The target was ribonuclease Z from Flavobacterium, possibly a single domain of it, and the binder was a nanobody. The site combined an acidic helix near the target's C-terminus with adjacent, largely hydrophobic loops.

Target sequence: MKVEAHGHTNILKDTQGDLTAFIMKVSHEHKSFSDKNLVVDLSAHQSLTKKHLIEFTPLCRMHSKGKKSFVIVCENVNFTEMPKELVVVPTRQEALDLIEMDEIERDLGF

Starting nanobody: DVQLQASGGGSVQAGGSLRLSCVASQNIDDFNYMGWYRQVPGSQRERVALIGKRATIYAGSVEGRFTISRDNAKNSIYLQMNNLKPEDSAVYYCRALLQIGYWGQGTQVTVSS

Predicted complex (target, then binder):
């Protein structure tokens, strides 16, 4: 797992290709990440399915309790009917754009 | 499935103005945000402007010249582009984010010096 700090956001990249192990590691170490927004970068993974992305739901819910954004980066995702907490974008830049909007709207009391 | 239909591109001289429109096939209140990205050949699409429920964000290069707005009754967003520069020439894409992102078809903006 590679961690990159970007202002109020940590970008977590899975480098080993074992998604279950990655989710378990971030969940176990979540206290270390709970004070910032999270971007989960899955761009190194090939052939991810909706089932794979849904496995992030418990982690997303835990992180959202601290009123911080949680965004997944994964290319070529056209899935519908995912849990509404999950937001998936194709690039890191779009994830950071969404997070910037989220922070501004939270500061306005939304 | 969400459909976005962008229009309003064209050719203008430097210093001119254009207004882009994007109509969504569903209620735009449902989206986390909508906005505009632009792309020149050989580059990635870059953010121009985003609009959420109350807030807006602009690229630094367009701030003060471009204004994004929304009309919920028409399920539309707009980009008013003033004081256009040759550097603003690009294909402009409408973007909407629900849980996943949706793109409109591009509309070409060409600014001559």
């Amino acid at each position: 797992m590679k961690v990159e700090a970007h202002g109020h956001t940590n970008i977590l990249k899975d480098t080993q290709g074992d998604l279950t192990a990655f989710i378990m590691k971030v969940s176990h170490e979540h206290k270390s990440f709970s004070d910032k927004n999270l971007v989960v970068d899955l761009s190194a993974h090939q052939s991810l399915t909706k089932k794979h992305l849904i496995e992030f739901t418990p982690l997303c819910r835990m992180h959202s309790k601290g009123k911080k954004s949680f965004v997944i980066v994964c290319e070529n995702v056209n899935f519908t009917e995912m849990p509404k907490e999950l937001v998936v974008v194709p690039t890191r830049q779009e994830a950071l754009d969404l997070i910037e909007m989220d922070e501004i709207e939270r500061d306005l009391g939304f | 499935d969400v459909q976005l239909q962008a229009s309003g591109g064209g050719s203008v001289q430097a210093g001119g103005s254009l207004r882009l429109s994007c109509v969504a096939s569903q209620n735009i209140d449902d989206f986390n945000y909508m906005g505009w990205y632009r792309q020149v050949p050989g580059s990635q699409r870059e953010r121009v402007a985003l609009i959420g429920k109350r807030a807006t964000i602009y690229a630094g290069s367009v701030e003060g010249r471009f204004t994004i707005s929304r009309d919920n009754a028409k399920n539309s967003i707009y980009l008013q582009m003033n004081n256009l520069k040759p550097e603003d020439s690009a294909v402009y894409y409408c973007r909407a984010l629900l849980q996943i992102g949706y793109w409109g078809q591009g509309t070409q903006v060409t600014v001559s010096s």

Numbering ran sequentially along each chain, without an antibody scheme. All structures and binding effects were computed, so experiments might show something different.

At the start, the nanobody's Tyr33, Tyr37, Arg47 and Arg95 made polar contacts with the target's Glu94, Asp97 and Glu100. The CDR2 backbone hydrogen-bonded to target Glu105, while CDR3 reached the loop spanning target Met82 to Val89.

Status of I51P: predicted affinity diminished versus the running best, still the starting design. Ile51 in CDR2 had only grazed the target's Met101, and the variant could not be placed reliably. Proline lacks an amide hydrogen and restricts the backbone, so it may have distorted CDR2.

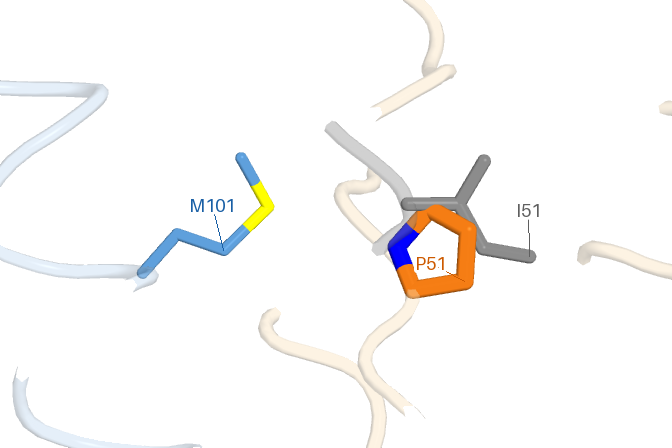
I51P near target Met101, with the old side chain gray, the new one orange and target residues blue. Each close-up shows one of several predicted models, with close polar atoms joined by dashes; only those that persist from model to model count as bonds in the text.

I57F appeared detrimental to predicted binding. Ile57 in CDR2 had rested against Glu100, Met101 and Ile104 on the target helix. Phenylalanine gave no dependable pose, perhaps because a broad, rigid ring fitted this patch less well than a branched aliphatic chain.

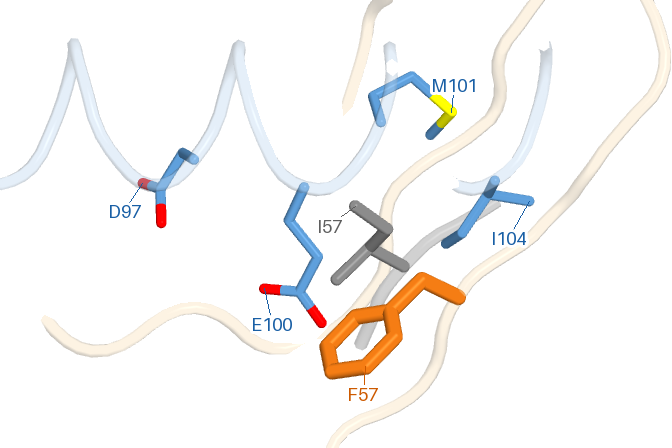
I57F with target Asp97, Glu100, Met101 and Ile104.

Modelled binding after L97H deteriorated. Leu97 in CDR3 had nestled against the target's Val87, Val89 and Leu98. The histidine variant's placement was uncertain, but a polar ring would plausibly be a poor match for these hydrophobic neighbors.

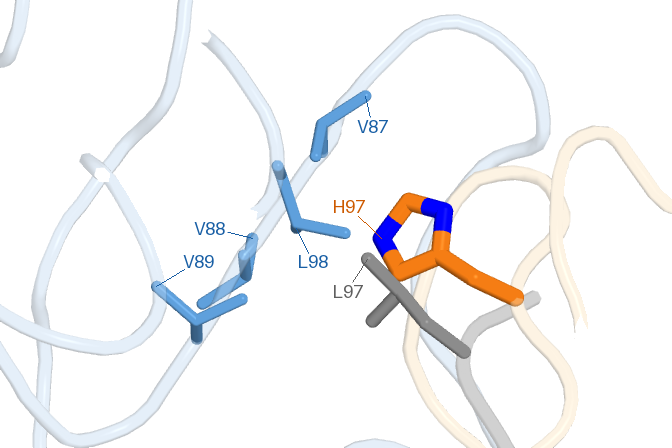
L97H with target Val87, Val88, Val89 and Leu98.

Status of R95K: predicted affinity improved, making this the running best. Lysine kept the CDR3 salt bridge to target Glu94. Elsewhere, the nanobody's Asn32 gained contact with target Leu98 and its Arg54 bonded to the backbone of target Leu108, while Tyr33 lost its hydrogen bond to Glu94. The slimmer cation may have let the surrounding loops settle differently.

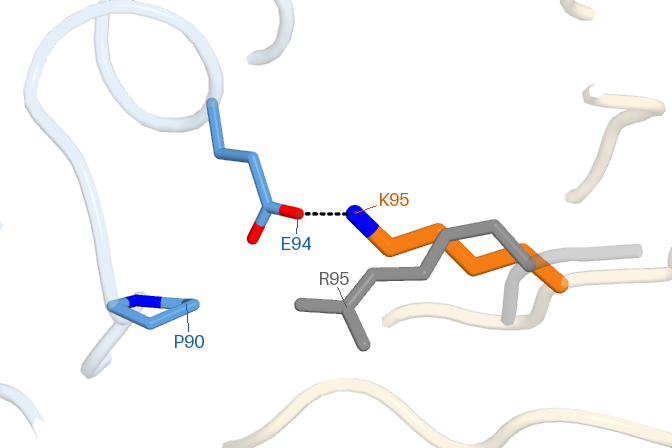
R95K with target Pro90 and Glu94.

A55V+I57V+I100T appeared strongly detrimental to predicted binding. In CDR2, Ala55 had lain against target Ile104 and Glu105, and Ile57 against the same helix. Ile100 in CDR3 had skimmed the loop around target Phe79. No reliable complex emerged. Crowding at position 55 or thinner packing at 57 was possible, but the changes could not be separated.

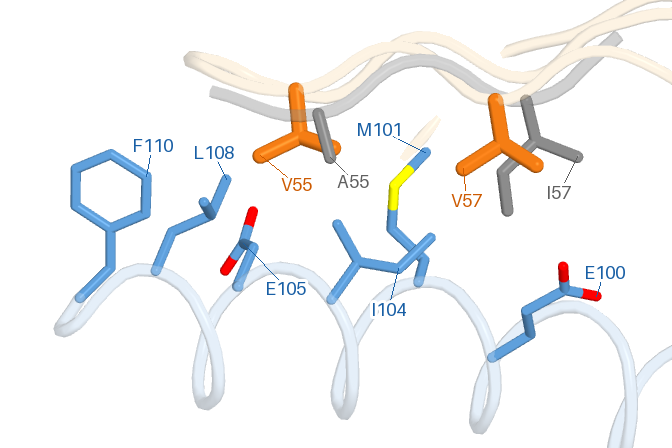
A55V and I57V with target Glu100, Met101, Ile104, Glu105, Leu108 and Phe110.

Modelled binding after I100F remained comparable. Where isoleucine had made only glancing contact, phenylalanine packed against the target's Val77, Phe79 and Val88. The fuller hydrophobic contact brought no clear advantage, and the running best kept Ile100.

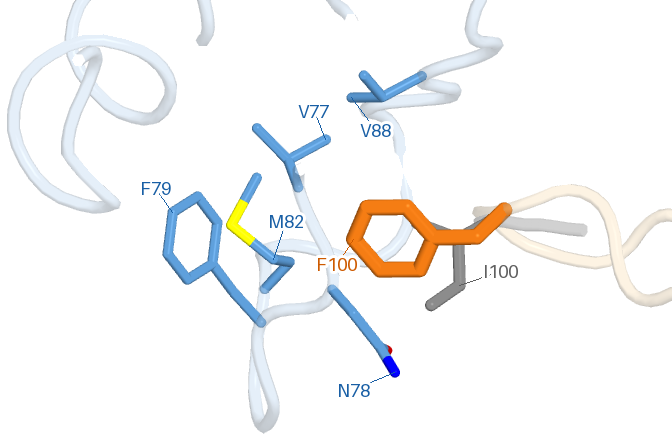
I100F with target Val77, Asn78, Phe79, Met82 and Val88.

Status of A55G+L97V+Q99N: predicted affinity diminished versus the running best. All three side chains became shorter. Ala55 had touched the target helix, Leu97 had covered target Val87 and Leu98, and Gln99 in CDR3 had hydrogen-bonded to the backbone of target Pro83 and Leu86. With the new pose unresolved, no single change could be blamed.

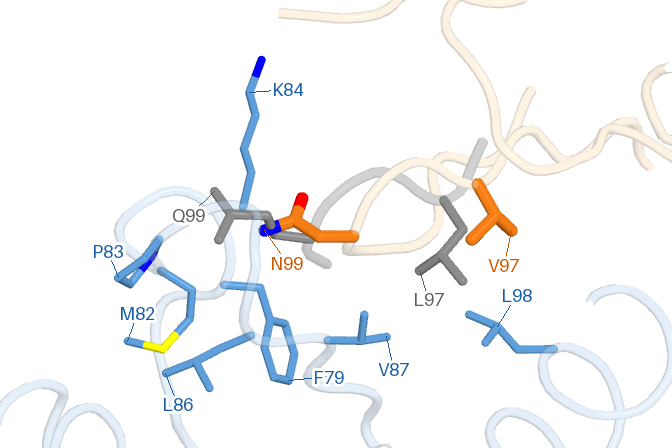
Q99N and L97V with target Phe79, Met82, Pro83, Lys84, Leu86, Val87 and Leu98.

L98V appeared detrimental to predicted binding. The nanobody's Leu98, in CDR3, had only brushed target Val87, and the valine variant had no trustworthy placement. So slight a contact did not explain the loss.

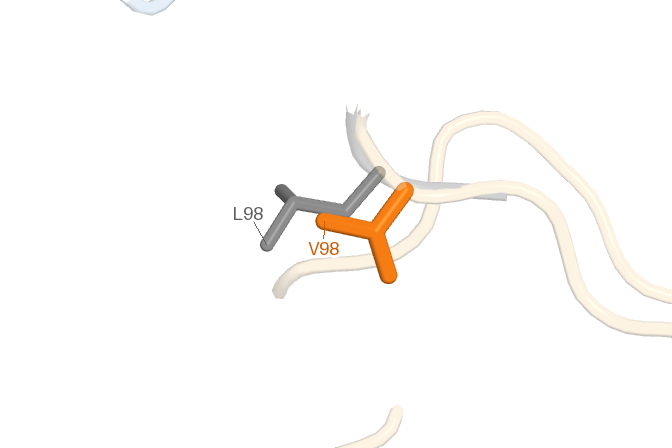
L98V, with no target residue close enough to be drawn.

Modelled binding after R54G+A55G+Q99N improved greatly, giving a new running best. The glycines gave up Arg54's contacts with target Leu108 and Phe110 and Ala55's helix packing, yet both kept backbone hydrogen bonds to Glu105. Asn99 preserved glutamine's contacts, including backbone pairing with target Val88, and added a bond to the backbone of Met82.

Glycine's flexibility may have eased the CDR2 turn against the helix, while the shorter amide may have suited the target loop. A55G and Q99N had also been in the unfavorable set with L97V, so their effect seemed to depend on the accompanying change, and none earned individual credit.

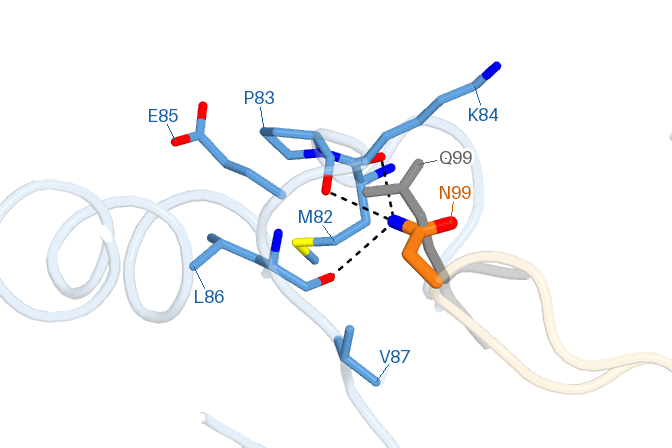
Q99N with target Met82, Pro83, Lys84, Glu85, Leu86 and Val87.

Status of K95P: predicted affinity diminished sharply versus the running best. Lys95 had paired with target Glu94, and the variant found no convincing pose. Proline removed the positive charge and may also have strained the base of CDR3.

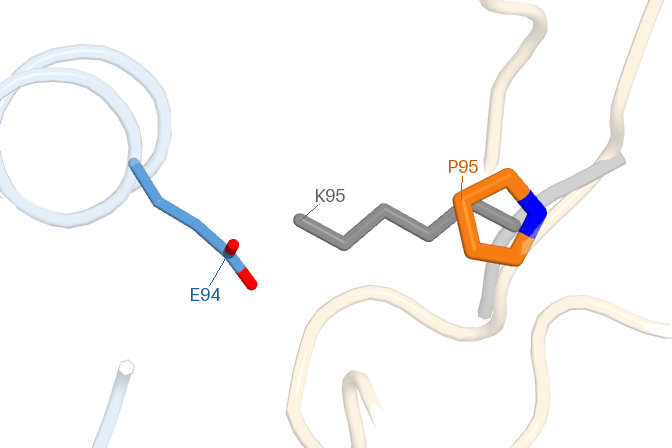
K95P laid onto the earlier design's pose, with target Glu94.

Y33V+I51T+L97F appeared strongly detrimental to predicted binding. Val33 in CDR1 still contacted target Leu98 and Met101, Thr51 remained marginal to Met101, and Phe97 reached Val89 as well as Leu98. The nanobody's Leu50 gained packing against target Asp97 and Met101, but Lys53, Gly54 and Gly55 all lost their backbone bonds to Glu105. Added packing evidently could not replace that anchor, though which change dislodged it was unclear.

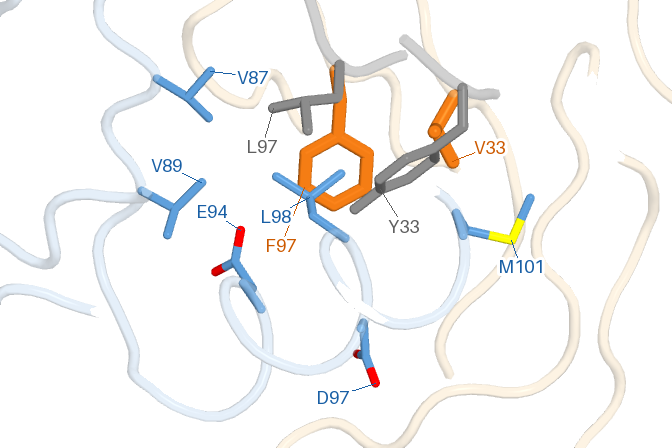
Y33V and L97F with target Val87, Val89, Glu94, Asp97, Leu98 and Met101.

Modelled binding after I51L+G52M+G55I deteriorated greatly. Ile51 and Gly52 had sat at the edge of contact with the target helix, and Gly55 had bonded to target Glu105 through its backbone. The variant could not be docked with confidence. Replacing glycines with bulky residues may have crowded the helix or altered the CDR2 turn.

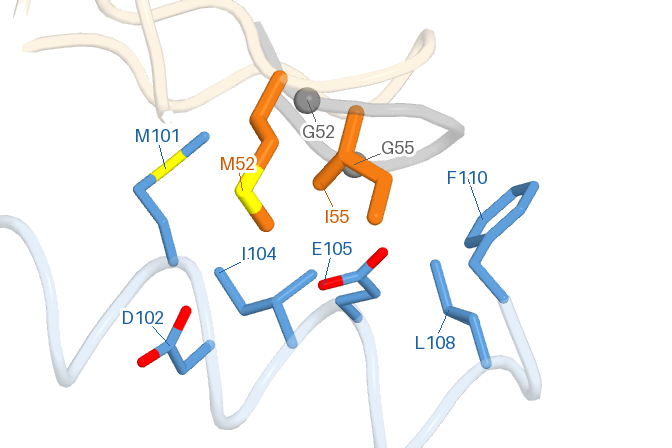
G55I and G52M with target Met101, Asp102, Ile104, Glu105, Leu108 and Phe110.

Status of L50S: predicted affinity improved, and the change was carried forward. Leu50 in CDR2 had only grazed target Asp97 and Met101, whereas serine sat against Met101. The nanobody's Tyr33 also gained packing and hydrogen bonds with target Asp102, reaching both its side chain and backbone. The smaller residue probably made room for a closer fit around Met101.

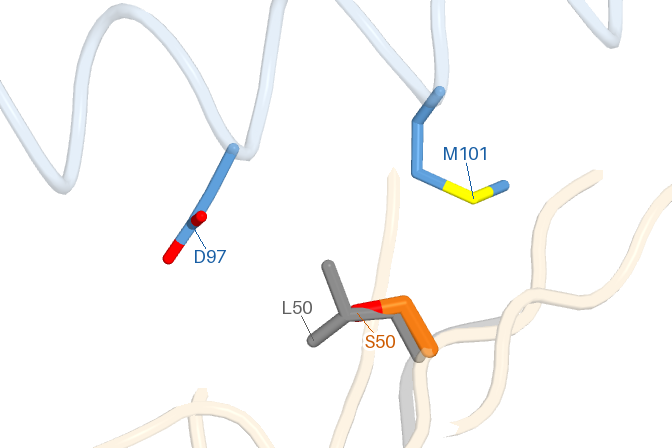
L50S with target Asp97 and Met101.

I51Y appeared strongly detrimental to predicted binding. Ile51 had again made minimal contact with target Met101, and tyrosine left the pose undetermined. Together with the proline result, this suggested that isoleucine supported the shape of CDR2, since its direct contact explained little.

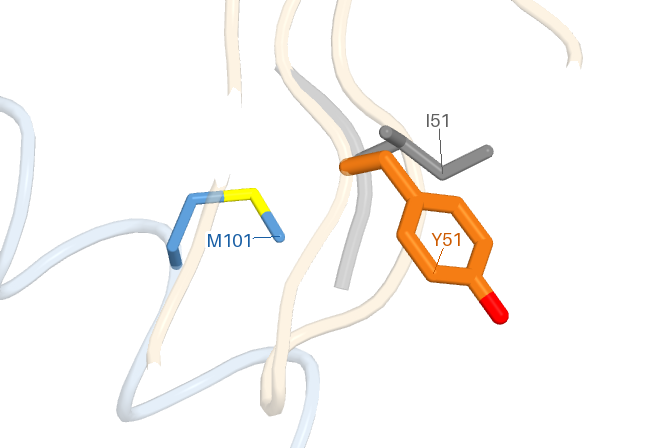
I51Y laid onto the earlier design's pose, with target Met101.

Modelled binding after G52L+K95R+I100F deteriorated greatly. Gly52 had lain near target Met101 and Glu105, Lys95 had bridged to Glu94, and Ile100 had rested on Phe79. No credible pose resulted. In earlier backgrounds, arginine at 95 had been less favorable and phenylalanine at 100 neutral. Bulk at 52 was therefore a plausible contributor, though it was never tested alone.

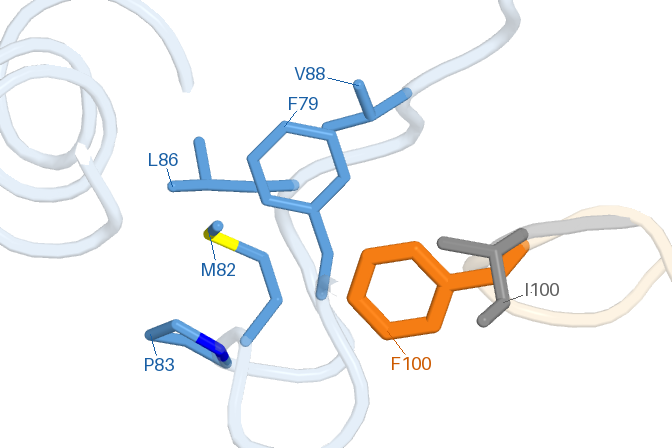
I100F laid onto the earlier design's pose, with target Phe79, Met82, Pro83, Leu86 and Val88.

Status of Y33R+I51S+K95S: predicted affinity diminished sharply versus the running best. The changes removed the tyrosine that engaged target Met101 and Asp102, the isoleucine near Met101, and the lysine paired with Glu94. The new arrangement was uncertain. Arginine's charge might have suited the acidic helix, but any benefit was not enough in this combination.

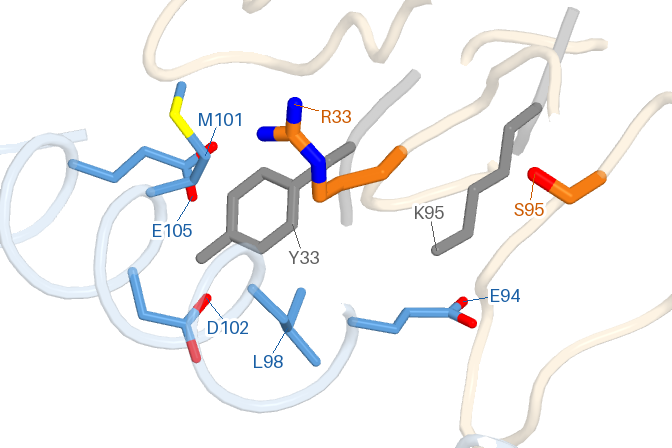
Y33R and K95S with target Glu94, Leu98, Met101, Asp102 and Glu105.

The overall best design carried L50S+R54G+A55G+R95K+Q99N. It was predicted to bind far better than the starting nanobody, and its interface was modelled with confidence.

Final nanobody: DVQLQASGGGSVQAGGSLRLSCVASQNIDDFNYMGWYRQVPGSQRERVASIGKGGTIYAGSVEGRFTISRDNAKNSIYLQMNNLKPEDSAVYYCKALLNIGYWGQGTQVTVSS

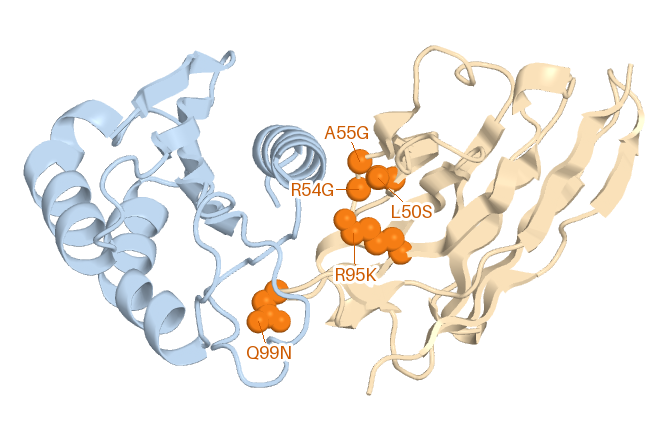
The whole final complex, with the target pale blue, the binder pale orange and side chains differing from the start as orange spheres.

The predictions favored a binder that met the target's acidic helix with well-placed polar groups: Lys95 for Glu94, Tyr37 and Arg47 for Asp97 and Glu100, and Tyr33 for Asp102. They favored a small residue at binder position 50 beside target Met101, and a compact CDR2 turn, with glycines at 52, 54 and 55, that offered the backbone of residues 53 to 55 to target Glu105.

Aliphatic side chains suited the hydrophobic patches, with binder Ile57 against target Met101 and Ile104, and binder Leu97 against target Leu98. In the target loop, the best design used Asn99 to bond to exposed backbone, while either isoleucine or phenylalanine at 100 could lie against Phe79. The predictions disfavored proline at 51 or 95, aromatic residues at 51 or 57, histidine at 97, valine at 98, and combinations that added bulk to the CDR2 turn or cost it the bonds to Glu105.